An arginine on one of the target's helices, with a glutamate right beside it, sets opposite charges side by side where the starting binder sits. The target is shikimate kinase from Oscillospiraceae, and the binder is a 116-residue nanobody. Every structure here is computed, as is every verdict on whether binding rises, falls or holds; nothing is measured.

Target: MGTRIIVCGLNGTGKSTLGKALSKKLGFHFVDVEDLYFPETGMDDRYAFSRTREEVNRLLISRFQTYEDIVFSAVKGDYGGVMFDYCIILAAPKEVRLQRVKQRSFASFGGRVLPGGDLYEREKSFWGLVQSRQEYFVENWAATLRCPIIRVNTERSIGENVSFLAAQISC

Starting binder: QVQLVESGGGLVRTGGSLRLSCAASGSIDIDSEVKWYRQAPGLQREWIATIYGPDYVLYASSVEGRFTGSRENEETVYLYLNNLEPEDTAVYYCEVDSDYTFKYYWGQGTQVTVSS

The predicted pose of the binder on its target:
């Protein structure tokens, strides 16, 4: 039986970045729930199409059937009844999270998310969501888990965090 | 357990408007995602919008600019359908994910029929 790790946290805590780095260190397969919901479709806005939750759950279950060891990243929540052996909660100050969100959106959409761009109003609404969400949004869900919970501040370097996490996780 | 009831469907002419509502028994967390889907006969269920929080909504490209999702309270979510076309004819469903029950919920749906 393989090892299943969830990397969770609010938007802008660096889930995908740290999750990918950790999966590389451990030799695990990496799955980001955002890639399951919003597949590459060739459109110039990946958020213009979404899979259903049923499809996402099926895809995730299929990945656990295919790969023994997985790092899965999501803000929070359960997918298809999958149980995890470790839960890693990422944290960063609100101002840092908002800054990272803006940087990522600009990297993806460029001037479309700047004033005058066609995605600017949507982007502003997303900043509102990011600012309104509190840490209990993730922590309340994580408290229902029966696996070890490891908390990480992502203001530390990726290398430091990956080394720490790899030492905590036995295979 | 949350139960969902969709309402507000009906028969309208091309170019018409409807307001769909999704009402839950029990409180829906203001930060919970509410998703709207539709299903025409013989087709797979199609995602049309995800309503996050009070103000953040993602739309399918087929409905962008014509449909507006909103959520102003913990109990009811709306989907405003404007400039309806015959291709919008379907049963419309809402879905809420629940962190505490390991389930997601969706209702019986509400029929929207757009005549030419």
């Amino acid at each position: 039986m393989g090892t299943r790790i969830i990397v969770c946290g609010l938007n802008g805590t660096g889930k995908s970045t740290l999750g990918k780095a950790l999966s590389k260190k451990l030799g695990f397969h990496f799955v980001d729930v955002e890639d399951l919901y919003f597949p590459e479709t060739g459109m110039d806005d990946r958020y213009a199409f979404s899979r259903t939750r049923e499809e996402v759950n099926r895809l995730l279950i299929s990945r656990f059937q295919t790969y023994e060891d997985i790092v899965f990243s999501a803000v929070k929540g359960d997918y298809g009844g999958v149980m995890f052996d470790y839960c890693i909660i990422l944290a960063a100050p609100k101002e840092v999270r908002l800054q990272r969100v803006k940087q990522r959106s600009f990297a993806s959409f460029g001037g479309r998310v700047l004033p005058g761009g066609d995605l600017y109003e949507r982007e502003k609404s997303f900043w509102g969501l990011v600012q309104s969400r509190q840490e209990y949004f993730v922590e309340n869900w994580a408290a229902t888990l029966r696996c070890p919970i490891i908390r990480v501040n992502t203001e530390r370097s990726i290398g430091e965090n990956v080394s720490f996490l790899a030492a905590q996780i036995s295979c | 357990q949350v139960q969902l009831v969709e309402s507000g469907g009906g028969l309208v002419r091309t170019g018409g408007s409807l307001r769909l509502s999704c009402a839950a028994s029990g409180s829906i967390d203001i930060d919970s995602e509410v998703k709207w889907y539709r299903q025409a006969p013989g087709l797979q269920r199609e995602w049309i919008a995800t309503i996050y929080g009070p103000d953040y909504v993602l739309y399918a490209s087929s409905v962008e600019g014509r449909f507006t999702g909103s959520r102003e309270n913990e109990e009811t979510v709306y989907l405003y359908l404007n400039n309806l076309e015959p291709e919008d004819t379907a049963v419309y469903y809402c879905e809420v994910d629940s962190d505490y029950t390991f389930k997601y919920y969706w209702g019986q749906g509400t029929q929207v029929t757009v005549s030419s």

Numbering runs sequentially along each chain, not by an antibody scheme. All substitutions are in the binder, and each design is built on and compared with the running best, initially the starting binder.

Q: Ser32 in CDR1 has no steady contact with the target. Is predicted binding preserved in the p.Ser32Asp variant?

A: No, it is greatly reduced, and no reliable pose emerges. Lost contacts cannot explain this; the new charge may disturb the loop.

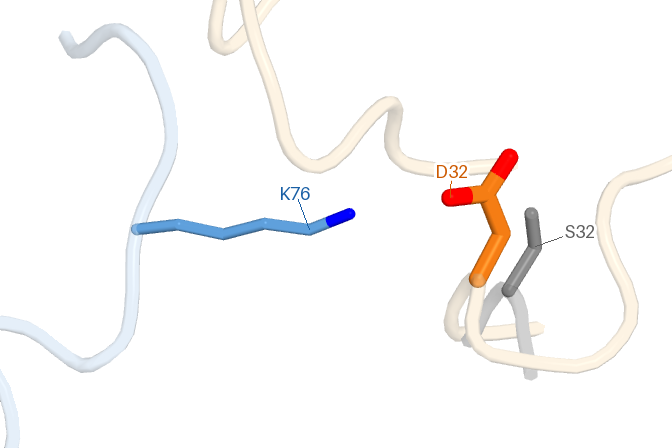
p.Ser32Asp on the earlier pose with target Lys76; in close-ups, old side chains are gray, new ones orange and target residues blue. In every panel, a dashed line is a polar contact in that particular model; the discussion ignores those that don't recur across predictions.

Q: Leu58 in CDR2 packs against target Phe38, Tyr47 and Arg122. Please excuse the basic question, but what does p.Leu58Ser do to predicted affinity?

A: It reduces it sharply, leaving the pose uncertain. Small, polar serine probably cannot fill the greasy space that leucine occupies.

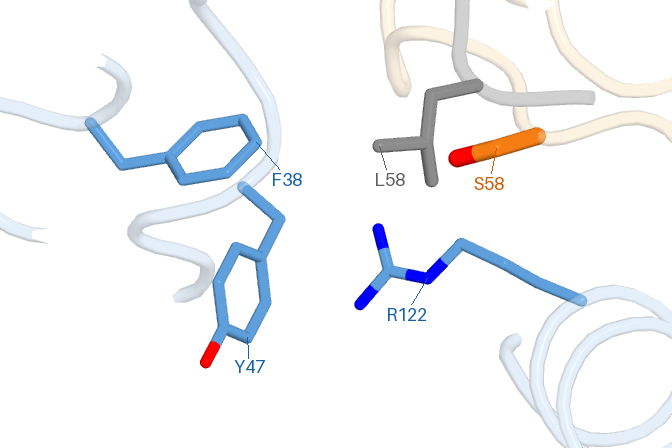
p.Leu58Ser with target Phe38, Tyr47 and Arg122.

Q: In CDR3, Phe102 rests on target Asp78, and Tyr104 on target Arg53 and Glu54. Is the variant with p.Phe102Pro and p.Tyr104Asn a poorer binder than the running best?

A: Yes, it is predicted to be far poorer, with no dependable pose. Two aromatic rings vanish and proline constrains the backbone, so either substitution could be responsible.

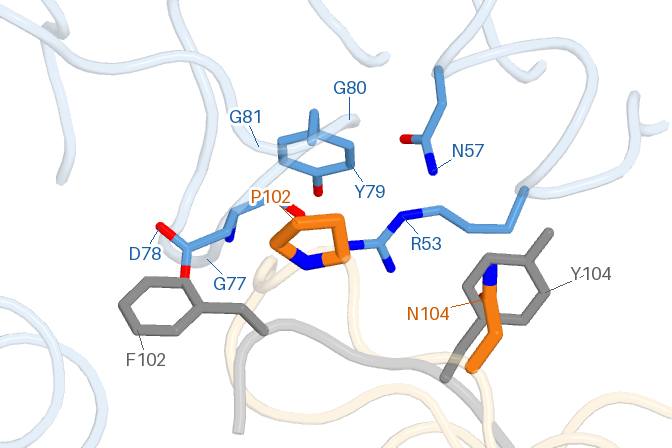
p.Phe102Pro and p.Tyr104Asn on the earlier pose, with target residues including Arg53 and Asp78.

Q: Would p.Tyr104Asp alone, replacing the ring that lies against target Arg53 and Glu54, be a gain or a loss for binding?

A: A large predicted loss, with no convincing placement. Aspartate could in principle pair with the arginine, but it probably offers too little packing surface and may repel the glutamate.

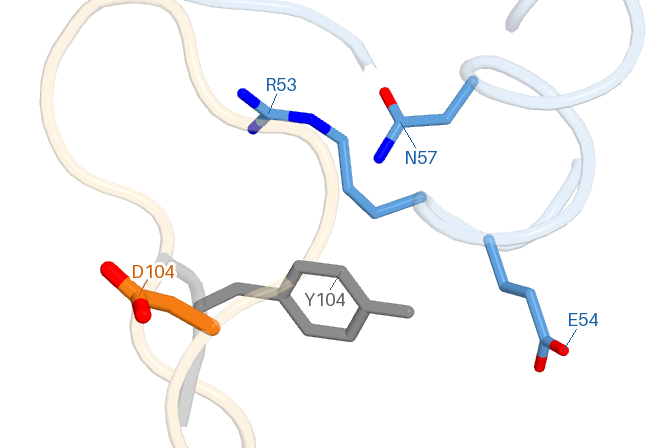
p.Tyr104Asp on the earlier pose, with target Arg53, Glu54 and Asn57.

Q: Asp31 in CDR1 touches target Phe137, and Tyr52 in CDR2 touches target Leu129. Do p.Asp31Tyr and p.Tyr52His together leave affinity intact?

A: No, modelled affinity drops steeply and the pose is unresolved. Tyrosine may crowd position 31, or histidine may cover the target's leucine poorly; the pair cannot tell us which.

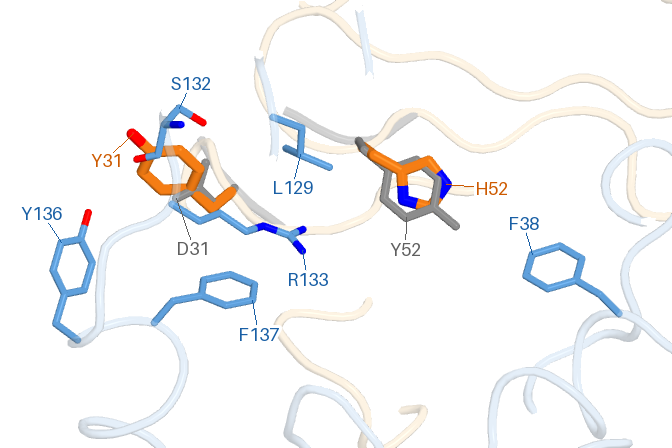
p.Asp31Tyr and p.Tyr52His on the earlier pose, with target residues including Leu129 and Phe137.

Q: Binder Tyr104 still lies against target Arg53 and Glu54. Is binding preserved in the p.Tyr104Trp variant?

A: Preserved and improved, by prediction, so this becomes the running best. Trp104 packs on Arg53 alone, while binder Phe102 leaves target Asp78 for Asn140, Trp141 and Thr144. The broader ring plausibly suits arginine's flat charged group and helps CDR3 settle differently.

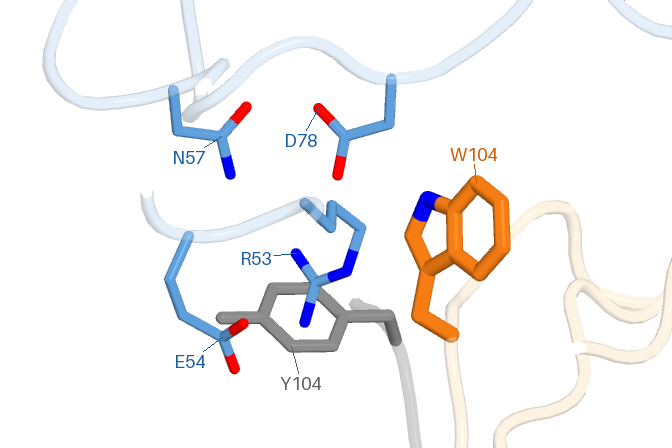
p.Tyr104Trp with target Arg53, Glu54, Asn57 and Asp78.

Q: Binder Leu58 sits against target Phe38, Tyr47 and Arg122, and binder Trp104 against target Arg53. What do p.Leu58Tyr and p.Trp104Gln together do to affinity?

A: They reduce predicted affinity greatly, and no trustworthy pose remains. Glutamine gives up the aromatic face while tyrosine adds bulk elsewhere, and their effects cannot be separated here.

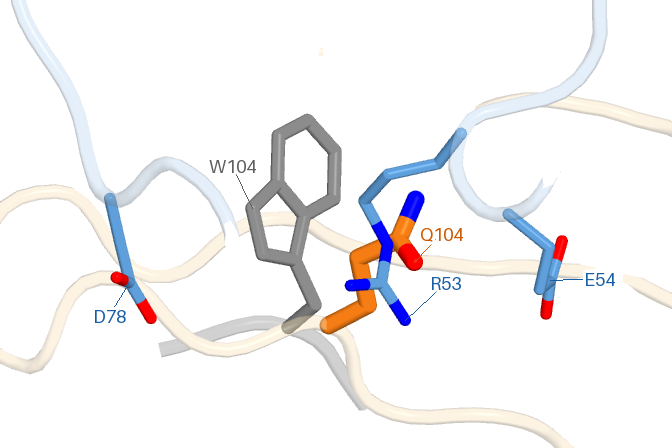
p.Trp104Gln on the earlier pose, with target Arg53, Glu54 and Asp78.

Q: In CDR2, Tyr52 packs on target Leu129, and Asp55 only grazes target Ser125. Is the variant with p.Tyr52Lys and p.Asp55Ser a poorer binder than the running best?

A: Yes, a much poorer one in the model, which cannot place it reliably. Trading a ring for a charge beside leucine is a plausible cause, though the serine may contribute.

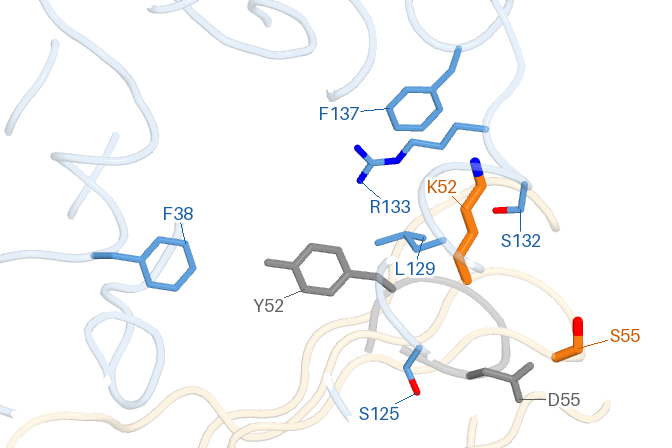
p.Tyr52Lys and p.Asp55Ser with target residues including Ser125, Leu129 and Arg133.

Q: Ile28 in CDR1 makes no lasting target contact. Would p.Ile28Thr be a gain or a loss?

A: A heavy computed loss, with no settled pose. The contacts offer no explanation; isoleucine may support the loop from within.

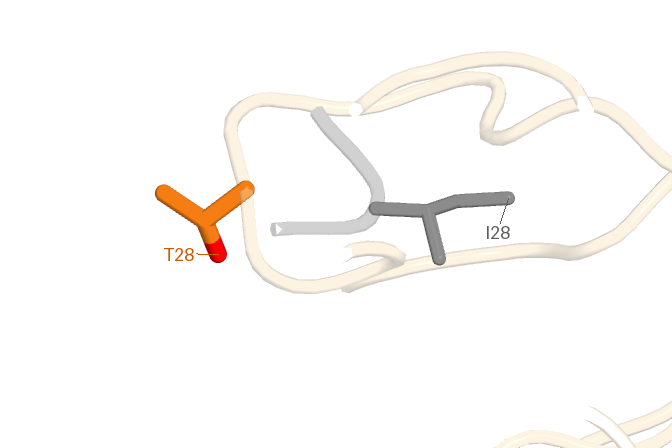
p.Ile28Thr on the earlier pose, with no target residue near enough to draw.

Q: Binder Asp55 just brushes target Ser125. Does p.Asp55Asn leave affinity intact?

A: Predicted affinity actually increases, and the substitution joins Trp104 in the running best. Asn55 makes a backbone hydrogen bond with Ser125. Shedding the charge while keeping the shape may let the loop approach more closely.

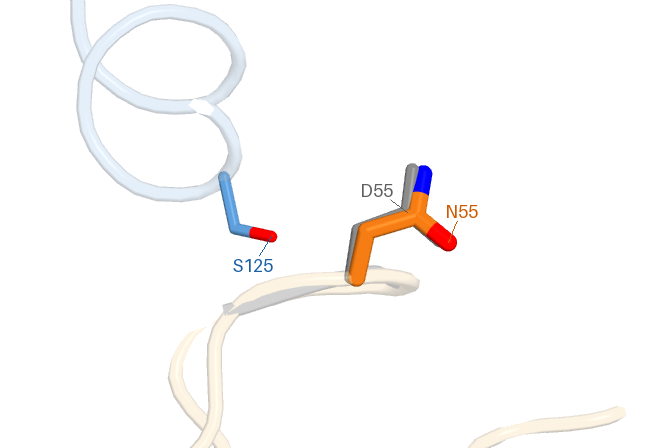
p.Asp55Asn with target Ser125.

Q: Lys35 in CDR1 lightly touches target Tyr37, while Glu95 in CDR3 packs on target Arg53 and forms a salt bridge with it. Is binding preserved with p.Lys35Phe and p.Glu95Gln?

A: No, it is expected to fall a long way, and the pose is indeterminate. Neutral glutamine cannot keep the salt bridge, but the bulky phenylalanine could also be at fault.

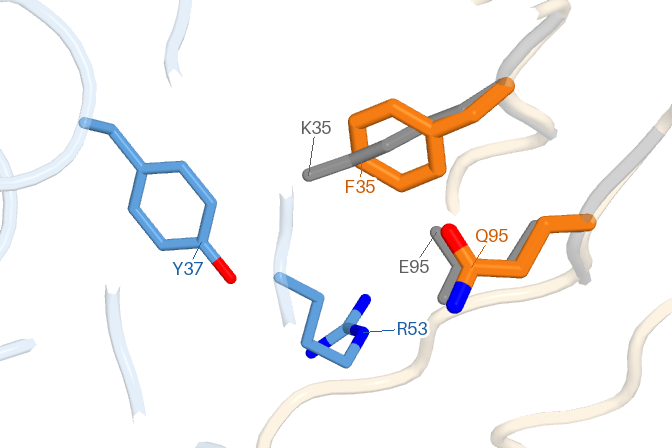
p.Lys35Phe and p.Glu95Gln on the earlier pose, with target Tyr37 and Arg53.

Q: Asp97 in CDR3 also forms a salt bridge with target Arg53. Another basic question: what does p.Asp97Thr do to affinity?

A: It cuts predicted affinity severely, leaving no credible pose. Threonine is uncharged and branched, which suggests that this position needs an acid facing the target's positive charges.

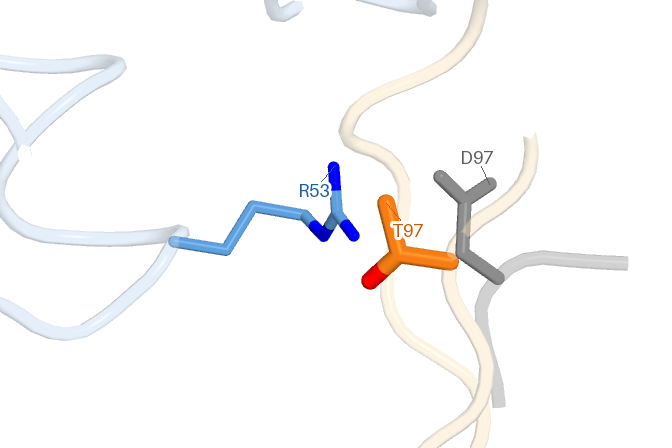
p.Asp97Thr on the earlier pose, with target Arg53.

Q: Tyr56 in CDR2 lies across target Ser125, Phe126 and Leu129. Is the p.Tyr56Phe variant a poorer binder than the running best?

A: No, it is modelled as roughly equivalent, and is not carried forward. Phe56 keeps the same partners, so the ring seems to matter more than the hydroxyl. Elsewhere, binder Tyr52 gains a backbone hydrogen bond with target Arg133, and binder Glu95 stops packing on target Arg53.

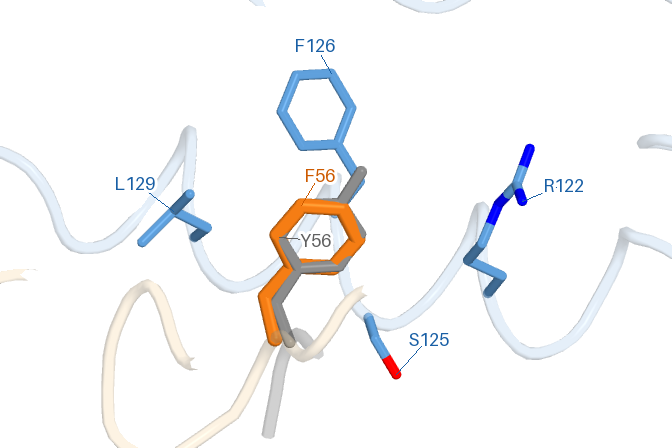
p.Tyr56Phe with target Arg122, Ser125, Phe126 and Leu129.

Q: Binder Asp31 now hydrogen-bonds to target Tyr136 and packs on Phe137. Would p.Asp31Val be a gain or a loss?

A: Neither one, as far as the prediction shows, so aspartate stays. Val31 has no steady contact, but binder Ser32 takes up packing on Phe137, perhaps compensating.

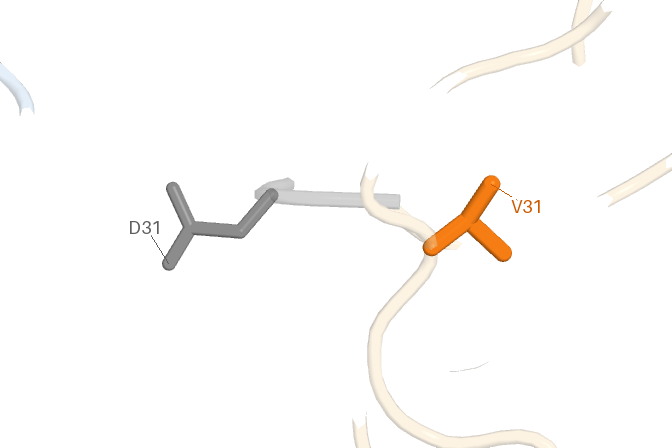
p.Asp31Val with the old binder laid onto the new pose and no target residue near enough to draw.

Q: Binder Leu58 contacts target Phe38, Tyr47 and Arg122, and binder Glu95 pairs with target Arg53. Do p.Leu58Tyr and p.Glu95Asp leave affinity intact?

A: No, computed affinity drops a great deal, and no firm pose is found. The shorter acid might struggle to reach the arginine, or the tyrosine might not fit.

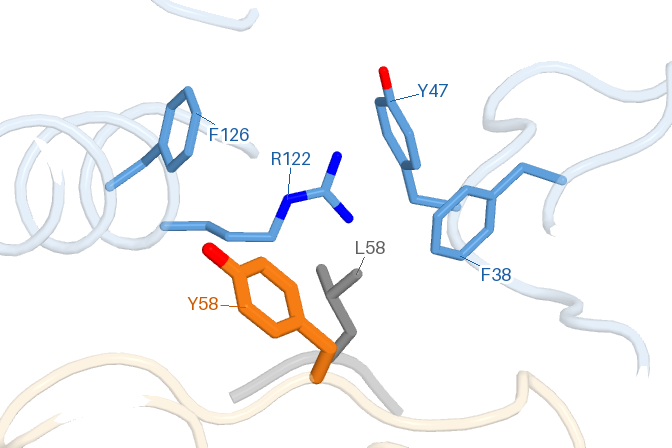
p.Leu58Tyr on the earlier pose, with target Phe38, Tyr47, Arg122 and Phe126.

Q: In CDR3, Asp97 pairs with target Arg53, whereas Tyr100 has no steady partner. Is binding preserved with p.Asp97Glu and p.Tyr100Lys?

A: It is predicted to be preserved and improved, and both substitutions enter the running best. Glu97 bridges to target Lys76 instead, while Lys100 makes no lasting contact. Binder Asp99 loses its bridge to Lys76 and its packing on target Phe137, and binder Lys35 now packs on target Tyr37. The longer acid may reach the lysine more comfortably, but neither substitution can be credited alone.

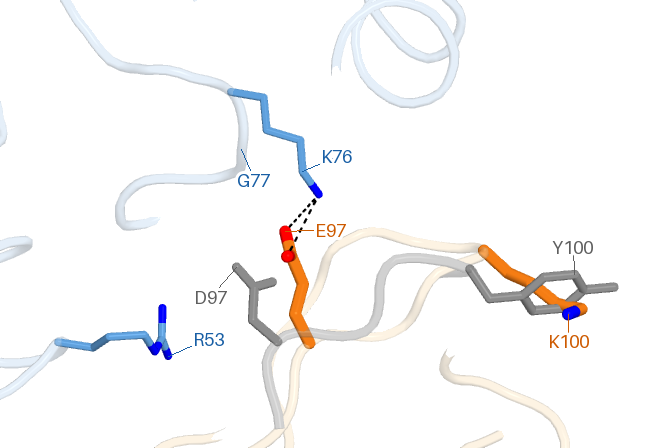
p.Asp97Glu and p.Tyr100Lys with target Arg53, Lys76 and Gly77.

Q: Binder Leu58 remains against target Phe38, Tyr47 and Arg122. Simply put, what does p.Leu58Tyr do to affinity by itself?

A: It reduces predicted affinity greatly. The pose shifts, and Tyr58 touches target Arg122 and Phe126, leaving Phe38 and Tyr47. Binder Asn55 loses its bond with target Ser125, binder Tyr56 comes off target Phe126, and binder Lys35 comes off target Tyr37. With serine also failing here, the space appears to suit something of leucine's size and shape.

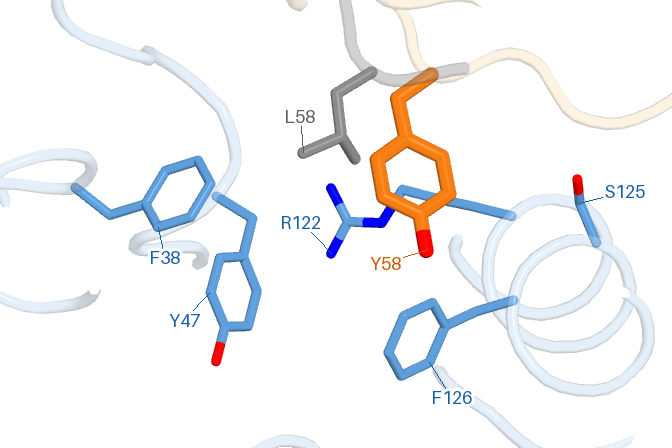
p.Leu58Tyr with target Phe38, Tyr47, Arg122, Ser125 and Phe126.

The overall best design carries p.Asp55Asn, p.Asp97Glu, p.Tyr100Lys and p.Tyr104Trp. It is predicted to bind far better than the starting binder, with a confidently modelled interface.

Final binder: QVQLVESGGGLVRTGGSLRLSCAASGSIDIDSEVKWYRQAPGLQREWIATIYGPNYVLYASSVEGRFTGSRENEETVYLYLNNLEPEDTAVYYCEVESDKTFKWYWGQGTQVTVSS

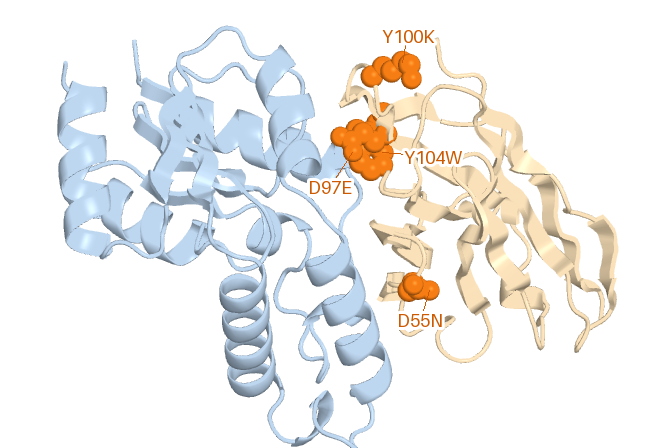
The final complex, with the target pale blue, the binder pale orange and side chains that differ from the start as orange spheres.

For CDR3, the predictions favor tryptophan at 104 against target Arg53 and an acid at 97, where glutamate pairs with target Lys76. Binder Glu95 bridges to Arg53 and Phe102 packs on target Asn140, Trp141 and Thr144, though neither position is tested alone.

In CDR2, they favor leucine at 58 against target Phe38, Tyr47 and Arg122, tyrosine or phenylalanine at 56 over target Phe126 and Leu129, and neutral asparagine at 55 beside target Ser125. Keeping Tyr52 against target Leu129 looks prudent, on evidence from paired substitutions only. The untested framework residues Tyr37, Trp47 and Ser61 add contacts with the target's Ala48 to Thr52 stretch.

The predictions argue against serine or tyrosine at 58, aspartate at 104 and threonine at 97. In CDR1, position 31 tolerates valine, but threonine at 28 and aspartate at 32 are best avoided: a residue with no steady target contact is not necessarily free to change.